The target is an Asp23/Gls24 family envelope stress response protein, or possibly one domain of it, from an unclassified Arthrobacter. Its site combines helix, strand and loop, and the binder is a 119-residue nanobody.

Target sequence: MSKDQLALRVEEIITGVEGVAGLYPARSAILAGIARTLGADETLVDVDVSGSRLAVRARIAALTDTAAPRLVREVAAAIRAGLAREPDTSSLQVTVEITVCGFADTQFS

Starting nanobody: QVKLQESGGGLVQPGGSLRLSCASSVPISSLRRTGWYRQAPGKQRELVAGISSRGRTNYADSVKGRFTISRDDAKNTVFLQMNSLTTEDTAVYYCNAHHMRDGLLRRYWGQGTQVTVSS

In silico complex, binder last:
């Protein structure tokens, strides 16, 4: 599984967690100045593999009235569980850093 | 605002085919990702197929080789061609899209279309 495919897999996991309203551009994409032109799949979740370690970082929006610390724990748990089921990542030591960067509701007007 | 409307569901015999359509209220070229999920009674919703803005596809293992996702930007429509259907494919199928708005990736869902595979 490539780094890009892994980032997409994690994105799918995150967006499937109840209470997540959306994803912000990854910190690496913001630093590179490409956040406004996002059409590339690899820029929403930062994934770094080093030896037997896998670091995952994401910036999320929570639904209004969601307890952010609980949501962070639930998202991290979902990522760990999902990656534990994948043969390519099941043996890696996974570090997950989830930051709630904003709040939104479930609908746009 | 992104609105998604599914169509093409129905009753089909095992081994048959159906083609689902998902019409978007915005250009599908502006969507980061579109795809199909399904949910059978009493089961969790699962990803079936996805297609990125650049045309890269992914499939659940259970449908690989039988289902094909595609898009027609001129029609603002995403399609799911489902071949060699079995009773295990019976579910409500939901169109899903991700859209960047105000710097935030948001997800949108259609209302769903029923697919029933029965002899």
């Amino acid at each position: 599984m490539s780094k890009d495919q892994l980032a997409l897999r994690v994105e799918e996991i995150i967006t499937g967690v109840e209470g997540v309203a959306g994803l912000y551009p990854a910190r690496s994409a913001i630093l590179a100045g490409i956040a406004r032109t996002l059409g590339a799949d690899e820029t929403l979740v930062d994934v770094d593999v080093s030896g037997s370690r896998l670091a995952v970082r994401a910036r999320i929006a929570a639904l209004t009235d969601t307890a952010a610390p609980r949501l962070v724990r639930e998202v991290a748990a979902a990522i760990r569980a999902g990656l534990a089921r994948e043969p390519d990542t099941s043996s890696l030591q996974v570090t997950v850093e989830i930051t709630v960067c904003g709040f939104a509701d479930t609908q746009f007007s | 605002q992104v609105k998604l409307q599914e169509s093409g569901g129905g009753l089909v015999q095992p081994g048959g085919s159906l083609r689902l359509s998902c019409a978007s209220s915005v250009p599908i070229s502006s969507l980061r990702r579109t795809g199909w999920y399904r949910q059978a009674p009493g089961k969790q919703r699962e990803l079936v197929a996805g297609i990125s803005s650049r045309g890269r596809t992914n499939y659940a293992d259970s449908v690989k080789g039988r289902f094909t996702i595609s898009r027609d930007d001129a029609k603002n429509t995403v399609f799911l061609q489902m071949n060699s259907l079995t009773t295990e494919d019976t579910a409500v199928y939901y169109c899903n899209a991700h859209h960047m708005r105000d710097g935030l990736l948001r997800r949108y869902w259609g209302q769903g279309t029923q697919v029933t595979v029965s002899s």

The site includes a helical stretch from Leu8 to Gly16, a strand from Ala21 to Leu23, and loop residues such as Tyr24, Ala40 to Glu42, Leu44, Glu86 and Thr106. Numbering runs sequentially along each chain, without an antibody scheme. All structures and changes in binding here are computed, not measured. Substitutions are always in the nanobody, and each candidate is compared with the baseline, the best design so far. The first baseline is the starting nanobody, which the model cannot place reliably on the target.

Leu104→Ala/Leu105→Lys has an unfavorable predicted effect on binding. The pair trims one CDR3 leucine and replaces its neighbor with a charged residue. Neither design settles into a dependable pose, so no contacts explain the loss, and the baseline stays.

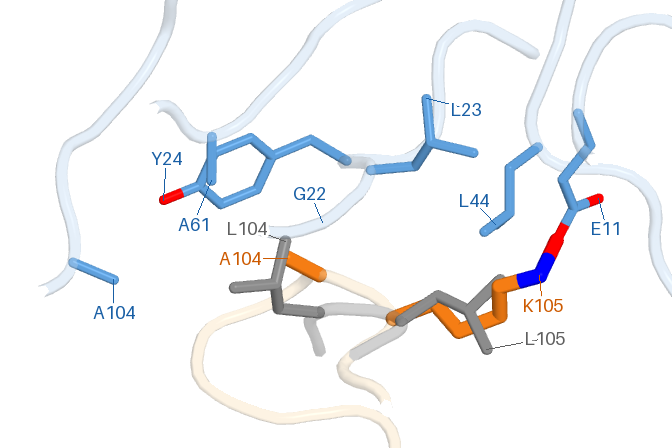
Leu104→Ala/Leu105→Lys near target Glu11, Leu23, Tyr24 and Leu44, with old side chains in gray, new ones in orange and target residues in blue. Throughout, dashed lines are the polar contacts of just the one model drawn; a bond that most other predictions lack is treated as absent in the text.

I'd call Ser53→His/Leu104→Tyr about neutral for predicted binding. Larger, ring-bearing side chains enter CDR2 and CDR3, but the placement stays uncertain. Neither substitution is kept.

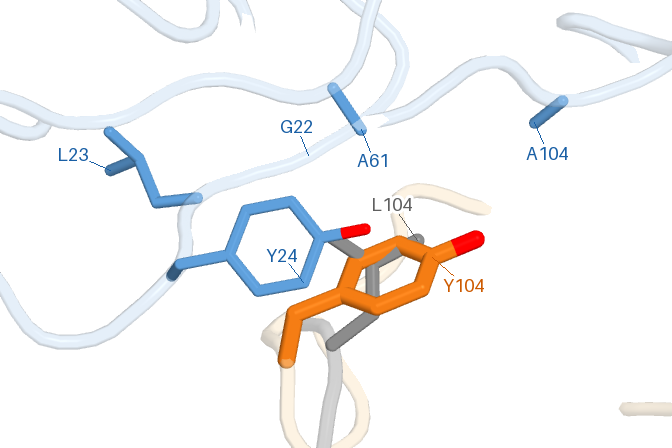
Leu104→Tyr with target Gly22, Leu23 and Tyr24.

Arg107→Thr/Tyr108→Val against the baseline is roughly a tie in predicted binding. Two large CDR3 side chains become small, branched ones, and there is still no trustworthy interface to read. The starting design remains the baseline.

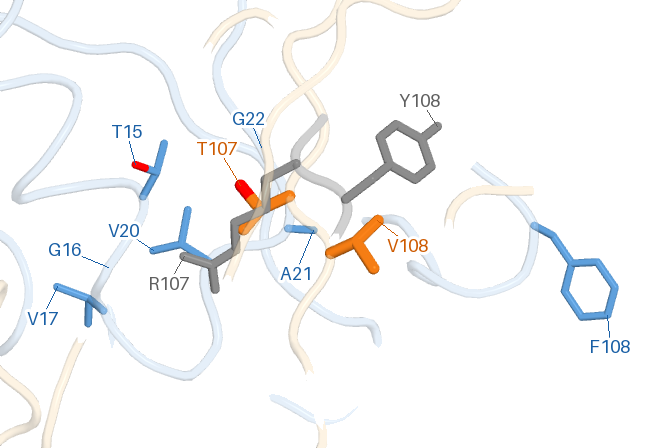
Arg107→Thr/Tyr108→Val with target Thr15, Gly16, Val20 and Ala21.

Arg33→Ile/Asn58→Lys comes out unfavorable for computed binding. CDR1 loses a positive charge while CDR2 gains one. With the pose unresolved before and after, the cause is unclear, and the pair is dropped.

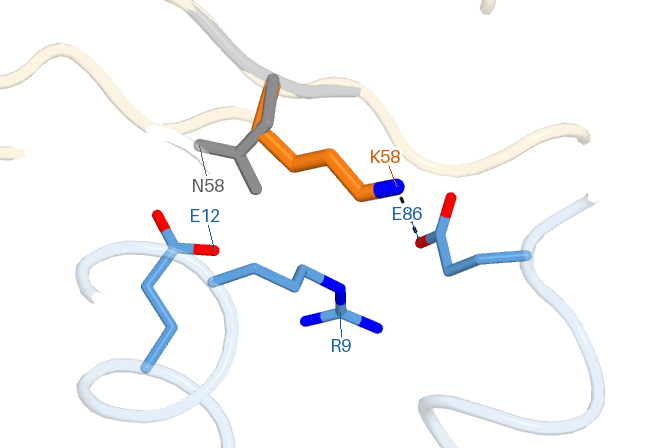
Asn58→Lys with target Arg9, Glu12 and Glu86, the old binder laid onto the new pose.

I'd count Arg33→Tyr/Arg106→Tyr as a loser for predicted binding. Exchanging arginines in CDR1 and CDR3 for aromatic rings yields no reliable pose, and the baseline holds. Both candidates that remove Arg33 have fallen behind, though each carries a second substitution.

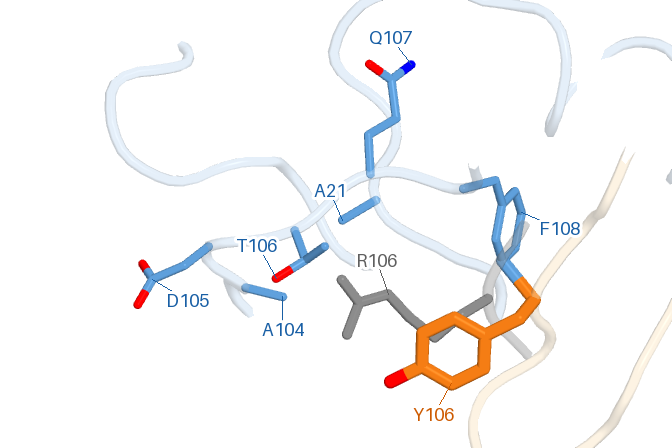
Arg106→Tyr with target Ala21, Thr106 and Phe108.

Arg32→Lys/Arg107→Val versus the baseline gives a large predicted advantage to the candidate. A credible pose now appears. In CDR1, Lys32 forms a salt bridge with target Glu11, rests against Ala40 and hydrogen-bonds to the backbone of Glu42. In CDR3, Val107 nestles against target Thr15 and Ala21, while its backbone hydrogen-bonds to the Ala21 backbone and to Thr106.

Valine is compact and favors extended backbones, which plausibly suits pairing with the target strand, and lysine suits the acidic patch. The gain cannot be divided between them. Both are carried into the new baseline.

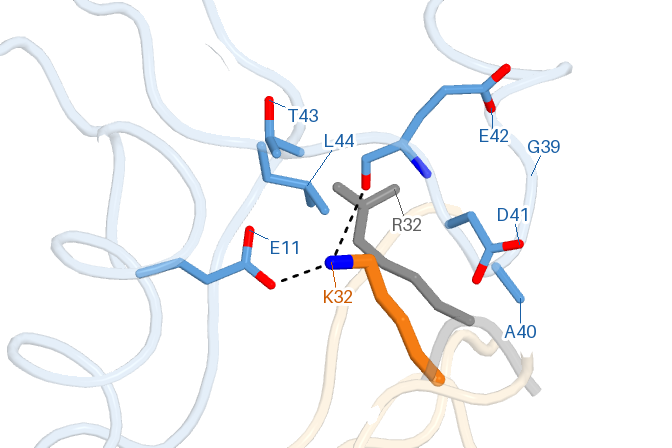
Arg32→Lys with target Glu11, Ala40, Asp41 and Glu42.

For Gly50→Pro/Gly103→Asp, the predicted effect on binding is about neutral. Pro50 in CDR2 meets target Glu12, where glycine had no lasting contact. Asp103 in CDR3 leans on target Pro25, whereas Gly103 only brushed Leu23, Tyr24 and Pro25. Meanwhile, the nanobody's Asn58 loses its hydrogen bond to Glu12. These changes may cancel, and the baseline is retained.

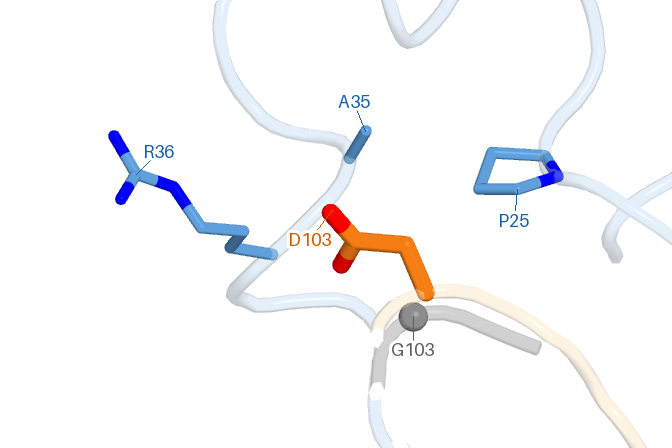
Gly103→Asp with target Pro25, Ala35 and Arg36.

I'd call Arg106→Ser/Val107→Thr a heavy loser for predicted binding. Arg106 lay against target Thr106, but serine only grazes Ala21 and Gly22. Thr107 makes just glancing contact with target Thr15, Ala21 and Gln107, without the backbone hydrogen bonds seen for valine.

Threonine has nearly the shape of valine but carries a hydroxyl, and two small polar residues may hold this stretch of CDR3 poorly against the strand. New contacts from nanobody Ser52 to target Asp41 and from nanobody Trp109 to target Phe108 do not make up the difference. The pair is discarded.

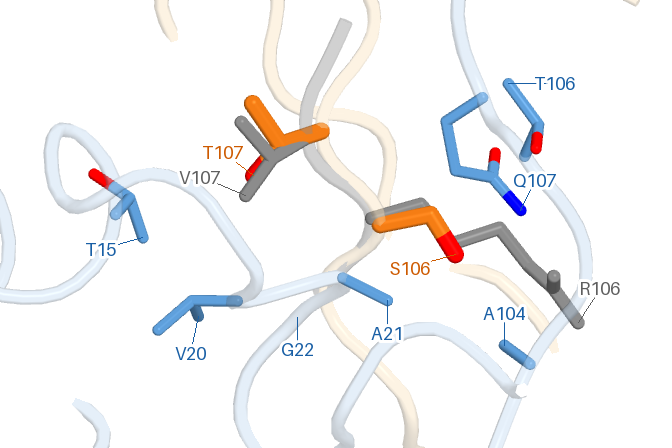
Arg106→Ser/Val107→Thr with target Thr15, Ala21, Gly22, Thr106 and Gln107.

Lys32→Leu/Arg106→Asn against the baseline leaves the baseline far ahead in predicted binding. The pose becomes unreliable again. Leucine has no charge for target Glu11 and no side-chain donor for the Glu42 backbone, while asparagine offers less surface than arginine to target Thr106. Either loss could be responsible, and neither substitution is kept.

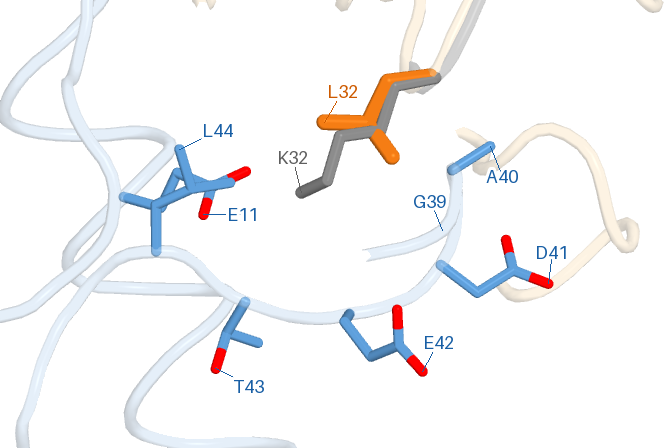
Lys32→Leu with target Glu11, Ala40 and Glu42, the variant laid onto the earlier design's pose.

Arg56→Thr/Arg106→Leu has a strongly favorable predicted effect on binding. Arg56 in CDR2 only skimmed target Asp41, and threonine makes no persistent contact. Leu106 sits against target Thr106, as arginine did. The contacts therefore say little about so large a gain. Leucine may supply similar packing without a flexible, charged tip, but the substitution at 56 could also contribute. The pair becomes part of the baseline.

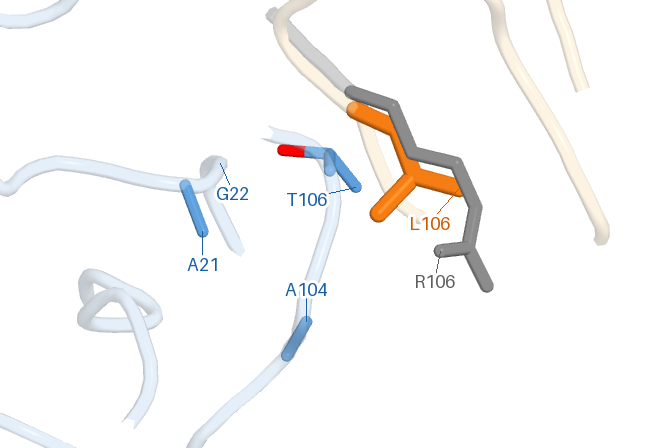
Arg106→Leu with target Ala21, Gly22 and Thr106.

I'd mark Arg54→Glu/Leu106→Ile as a loser for computed binding. Arg54 in CDR2 formed a salt bridge with target Asp41, whereas glutamate shares that residue's charge and finds no steady partner. Ile106 contacts target Phe108 instead of Thr106. The neighboring nanobody residues also let go of Thr106, with Val107 losing its backbone hydrogen bond and Tyr108 its packing.

Isoleucine branches closer to the backbone than leucine, which may disturb the local fit, although the charge reversal is an equally plausible cause. The baseline stays.

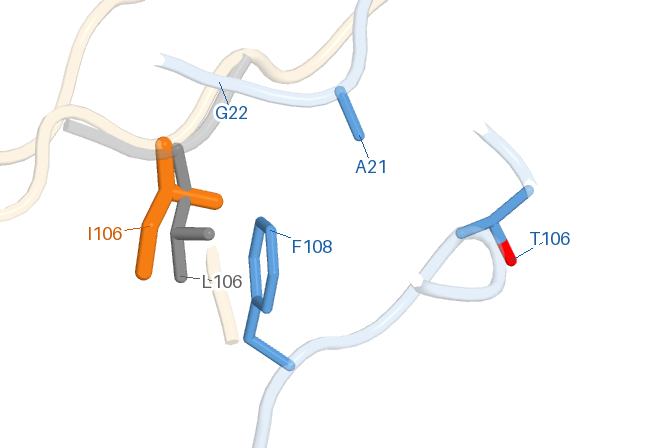
Leu106→Ile with target Ala21, Gly22, Thr106 and Phe108.

Asn58→Phe/His98→Lys versus the baseline gives the predicted advantage to the candidate. Phe58 trades asparagine's hydrogen bond to target Glu12 for packing against Leu8 and Glu12. Lys98 in CDR3 keeps histidine's hydrogen bond and packing with target Thr15, and adds a salt bridge to Glu12. The helix thus appears to gain both nonpolar cover and a complementary charge.

CDR1 rearranges too. Arg33 takes over the Glu11 salt bridge from Lys32 and reaches target Leu8, while Lys32 adds a hydrogen bond to the Ala40 backbone. Both substitutions are carried forward, with their separate contributions unknown.

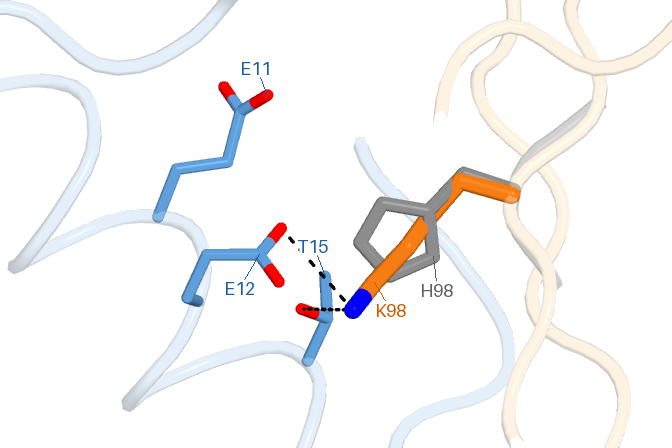
His98→Lys with target Glu11, Glu12 and Thr15.

For Arg33→Ile/Leu105→Lys, the predicted effect on binding is strongly unfavorable. In the baseline, Arg33 lies against target Leu8 and Glu12 and forms salt bridges with Glu11 and Glu12. Leu105 pairs its backbone with target Leu23 and tucks its side chain against Leu23 and Leu44. The candidate has no dependable pose. Removing a charge from an acidic surface and adding one to a hydrophobic patch could each account for that, and the pair is rejected.

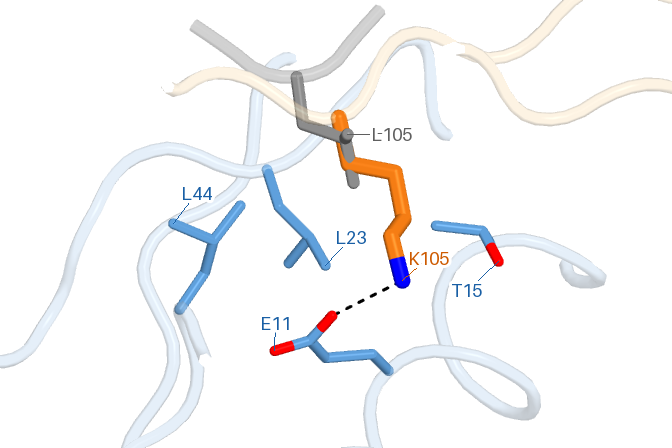
Leu105→Lys with target Glu11, Thr15, Leu23 and Leu44.

I'd call Lys32→Arg/Tyr59→Ile a loser for predicted binding. Arg32 forms a salt bridge with target Glu11 and keeps the hydrogen bond to the Glu42 backbone, but lacks lysine's bond to Ala40. Tyr59 in CDR2 only grazed target Arg9, and isoleucine has no stable contact.

Although framework Arg45 gains a salt bridge with target Glu18, the nanobody's Arg33 leaves Leu8, and Phe58 leaves both Leu8 and Glu12. The lost packing on the helix seems to outweigh the added charge pairs. The baseline is unchanged.

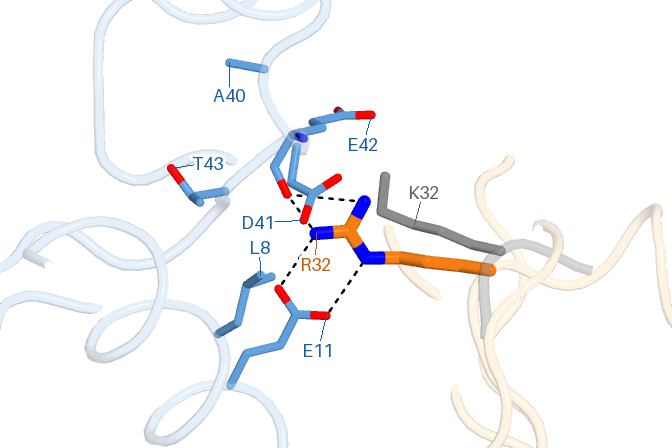
Lys32→Arg with target Leu8, Glu11, Ala40 and Glu42.

Lys32→Tyr/Val107→Gln against the baseline puts the baseline far ahead in computed binding. Tyr32 lies along target Glu42 and bonds to its backbone, but gives up the Ala40 bond. Gln107 retains valine's backbone hydrogen bonds and Thr15 contact, and adds bonds to the backbones of target Thr15 and Val20, yet no longer packs against Ala21.

Elsewhere, nanobody Tyr37 and Ser52 gain hydrogen bonds, but Arg54 loses its salt bridge to target Asp41, Arg33 its packing on Glu12, and Trp109 its contact with Gly16. The extra hydrogen bonds apparently do not repay a disturbed fit, and the pair is dropped.

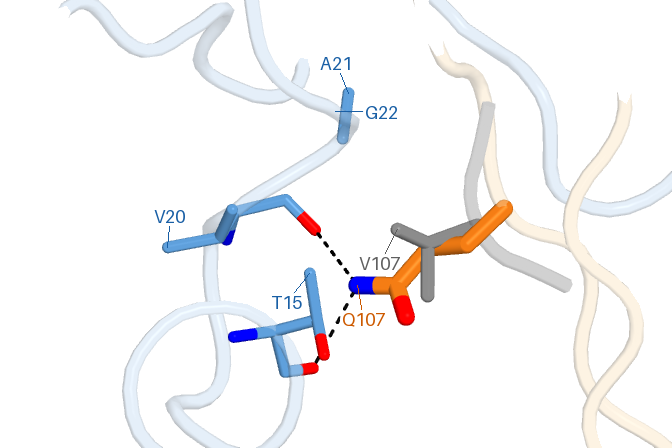
Val107→Gln with target Thr15, Val20, Ala21 and Gly22.

Arg33→Trp/Leu104→Asp is strongly unfavorable for predicted binding. Tryptophan makes only marginal contact with target Glu12, in place of arginine's salt bridges and packing. Asp104 still touches target Tyr24 but loses leucine's contact with Leu23. The pose shifts, and the nanobody's Lys32 and Lys98 lose their links to Ala40 and Glu12, respectively. Framework Asp61 does escape the like charge of target Glu86, but that probably counts for little beside these losses. The baseline stands.

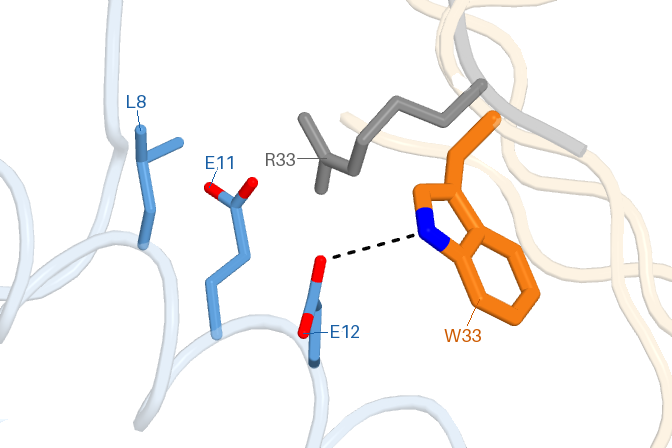
Arg33→Trp with target Leu8, Glu11 and Glu12.

The best design overall carries Arg32→Lys/Arg56→Thr/Asn58→Phe/His98→Lys/Arg106→Leu/Arg107→Val. Its predicted binding is far better than that of the starting nanobody, and its interface is modelled with confidence.

Final nanobody: QVKLQESGGGLVQPGGSLRLSCASSVPISSLKRTGWYRQAPGKQRELVAGISSRGTTFYADSVKGRFTISRDDAKNTVFLQMNSLTTEDTAVYYCNAKHMRDGLLLVYWGQGTQVTVSS

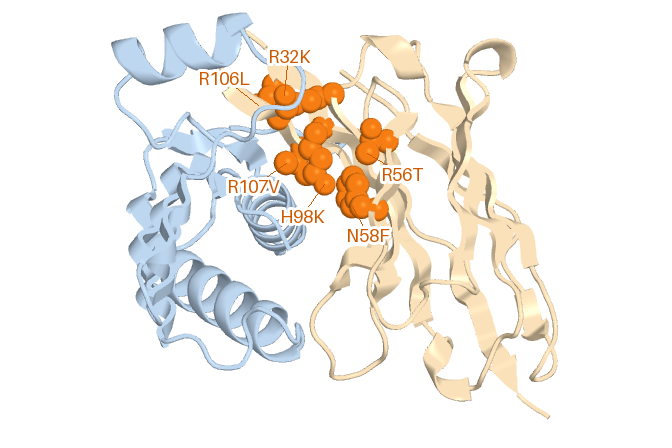
The whole final complex, with the target in pale blue, the binder in pale orange and side chains that differ from the start as orange spheres.

The predictions favor a binder that brings positive charge to this target's acidic residues and nonpolar side chains to its strand. On the charged side, that means Arg33 for target Glu11 and Glu12, Lys98 for Glu12 and Thr15, Arg54 for Asp41, and Lys32 for the backbone of Ala40 and Glu42. Phe58 adds aromatic cover over target Leu8 and Glu12, while framework Tyr37, Arg45, Leu47 and Trp109 support the contact around Glu12 and Gly16.

In CDR3, the models favor leucines at 104, 105 and 106, followed by a compact valine at 107. Together with Met100 and Tyr108, these cover target Thr15, Ala21, Leu23, Tyr24, Leu44 and Thr106, and positions 105 and 107 pair their backbones with the strand.

The predictions argue against replacing Lys32 or Arg33, reversing the charge at 54, placing charges at 104 or 105, or using polar residues or even isoleucine in place of Leu106, or polar ones in place of Val107. Every candidate changes two positions, so these single-residue preferences remain inferences. Added salt bridges or hydrogen bonds are not expected to help when they come at the cost of established packing.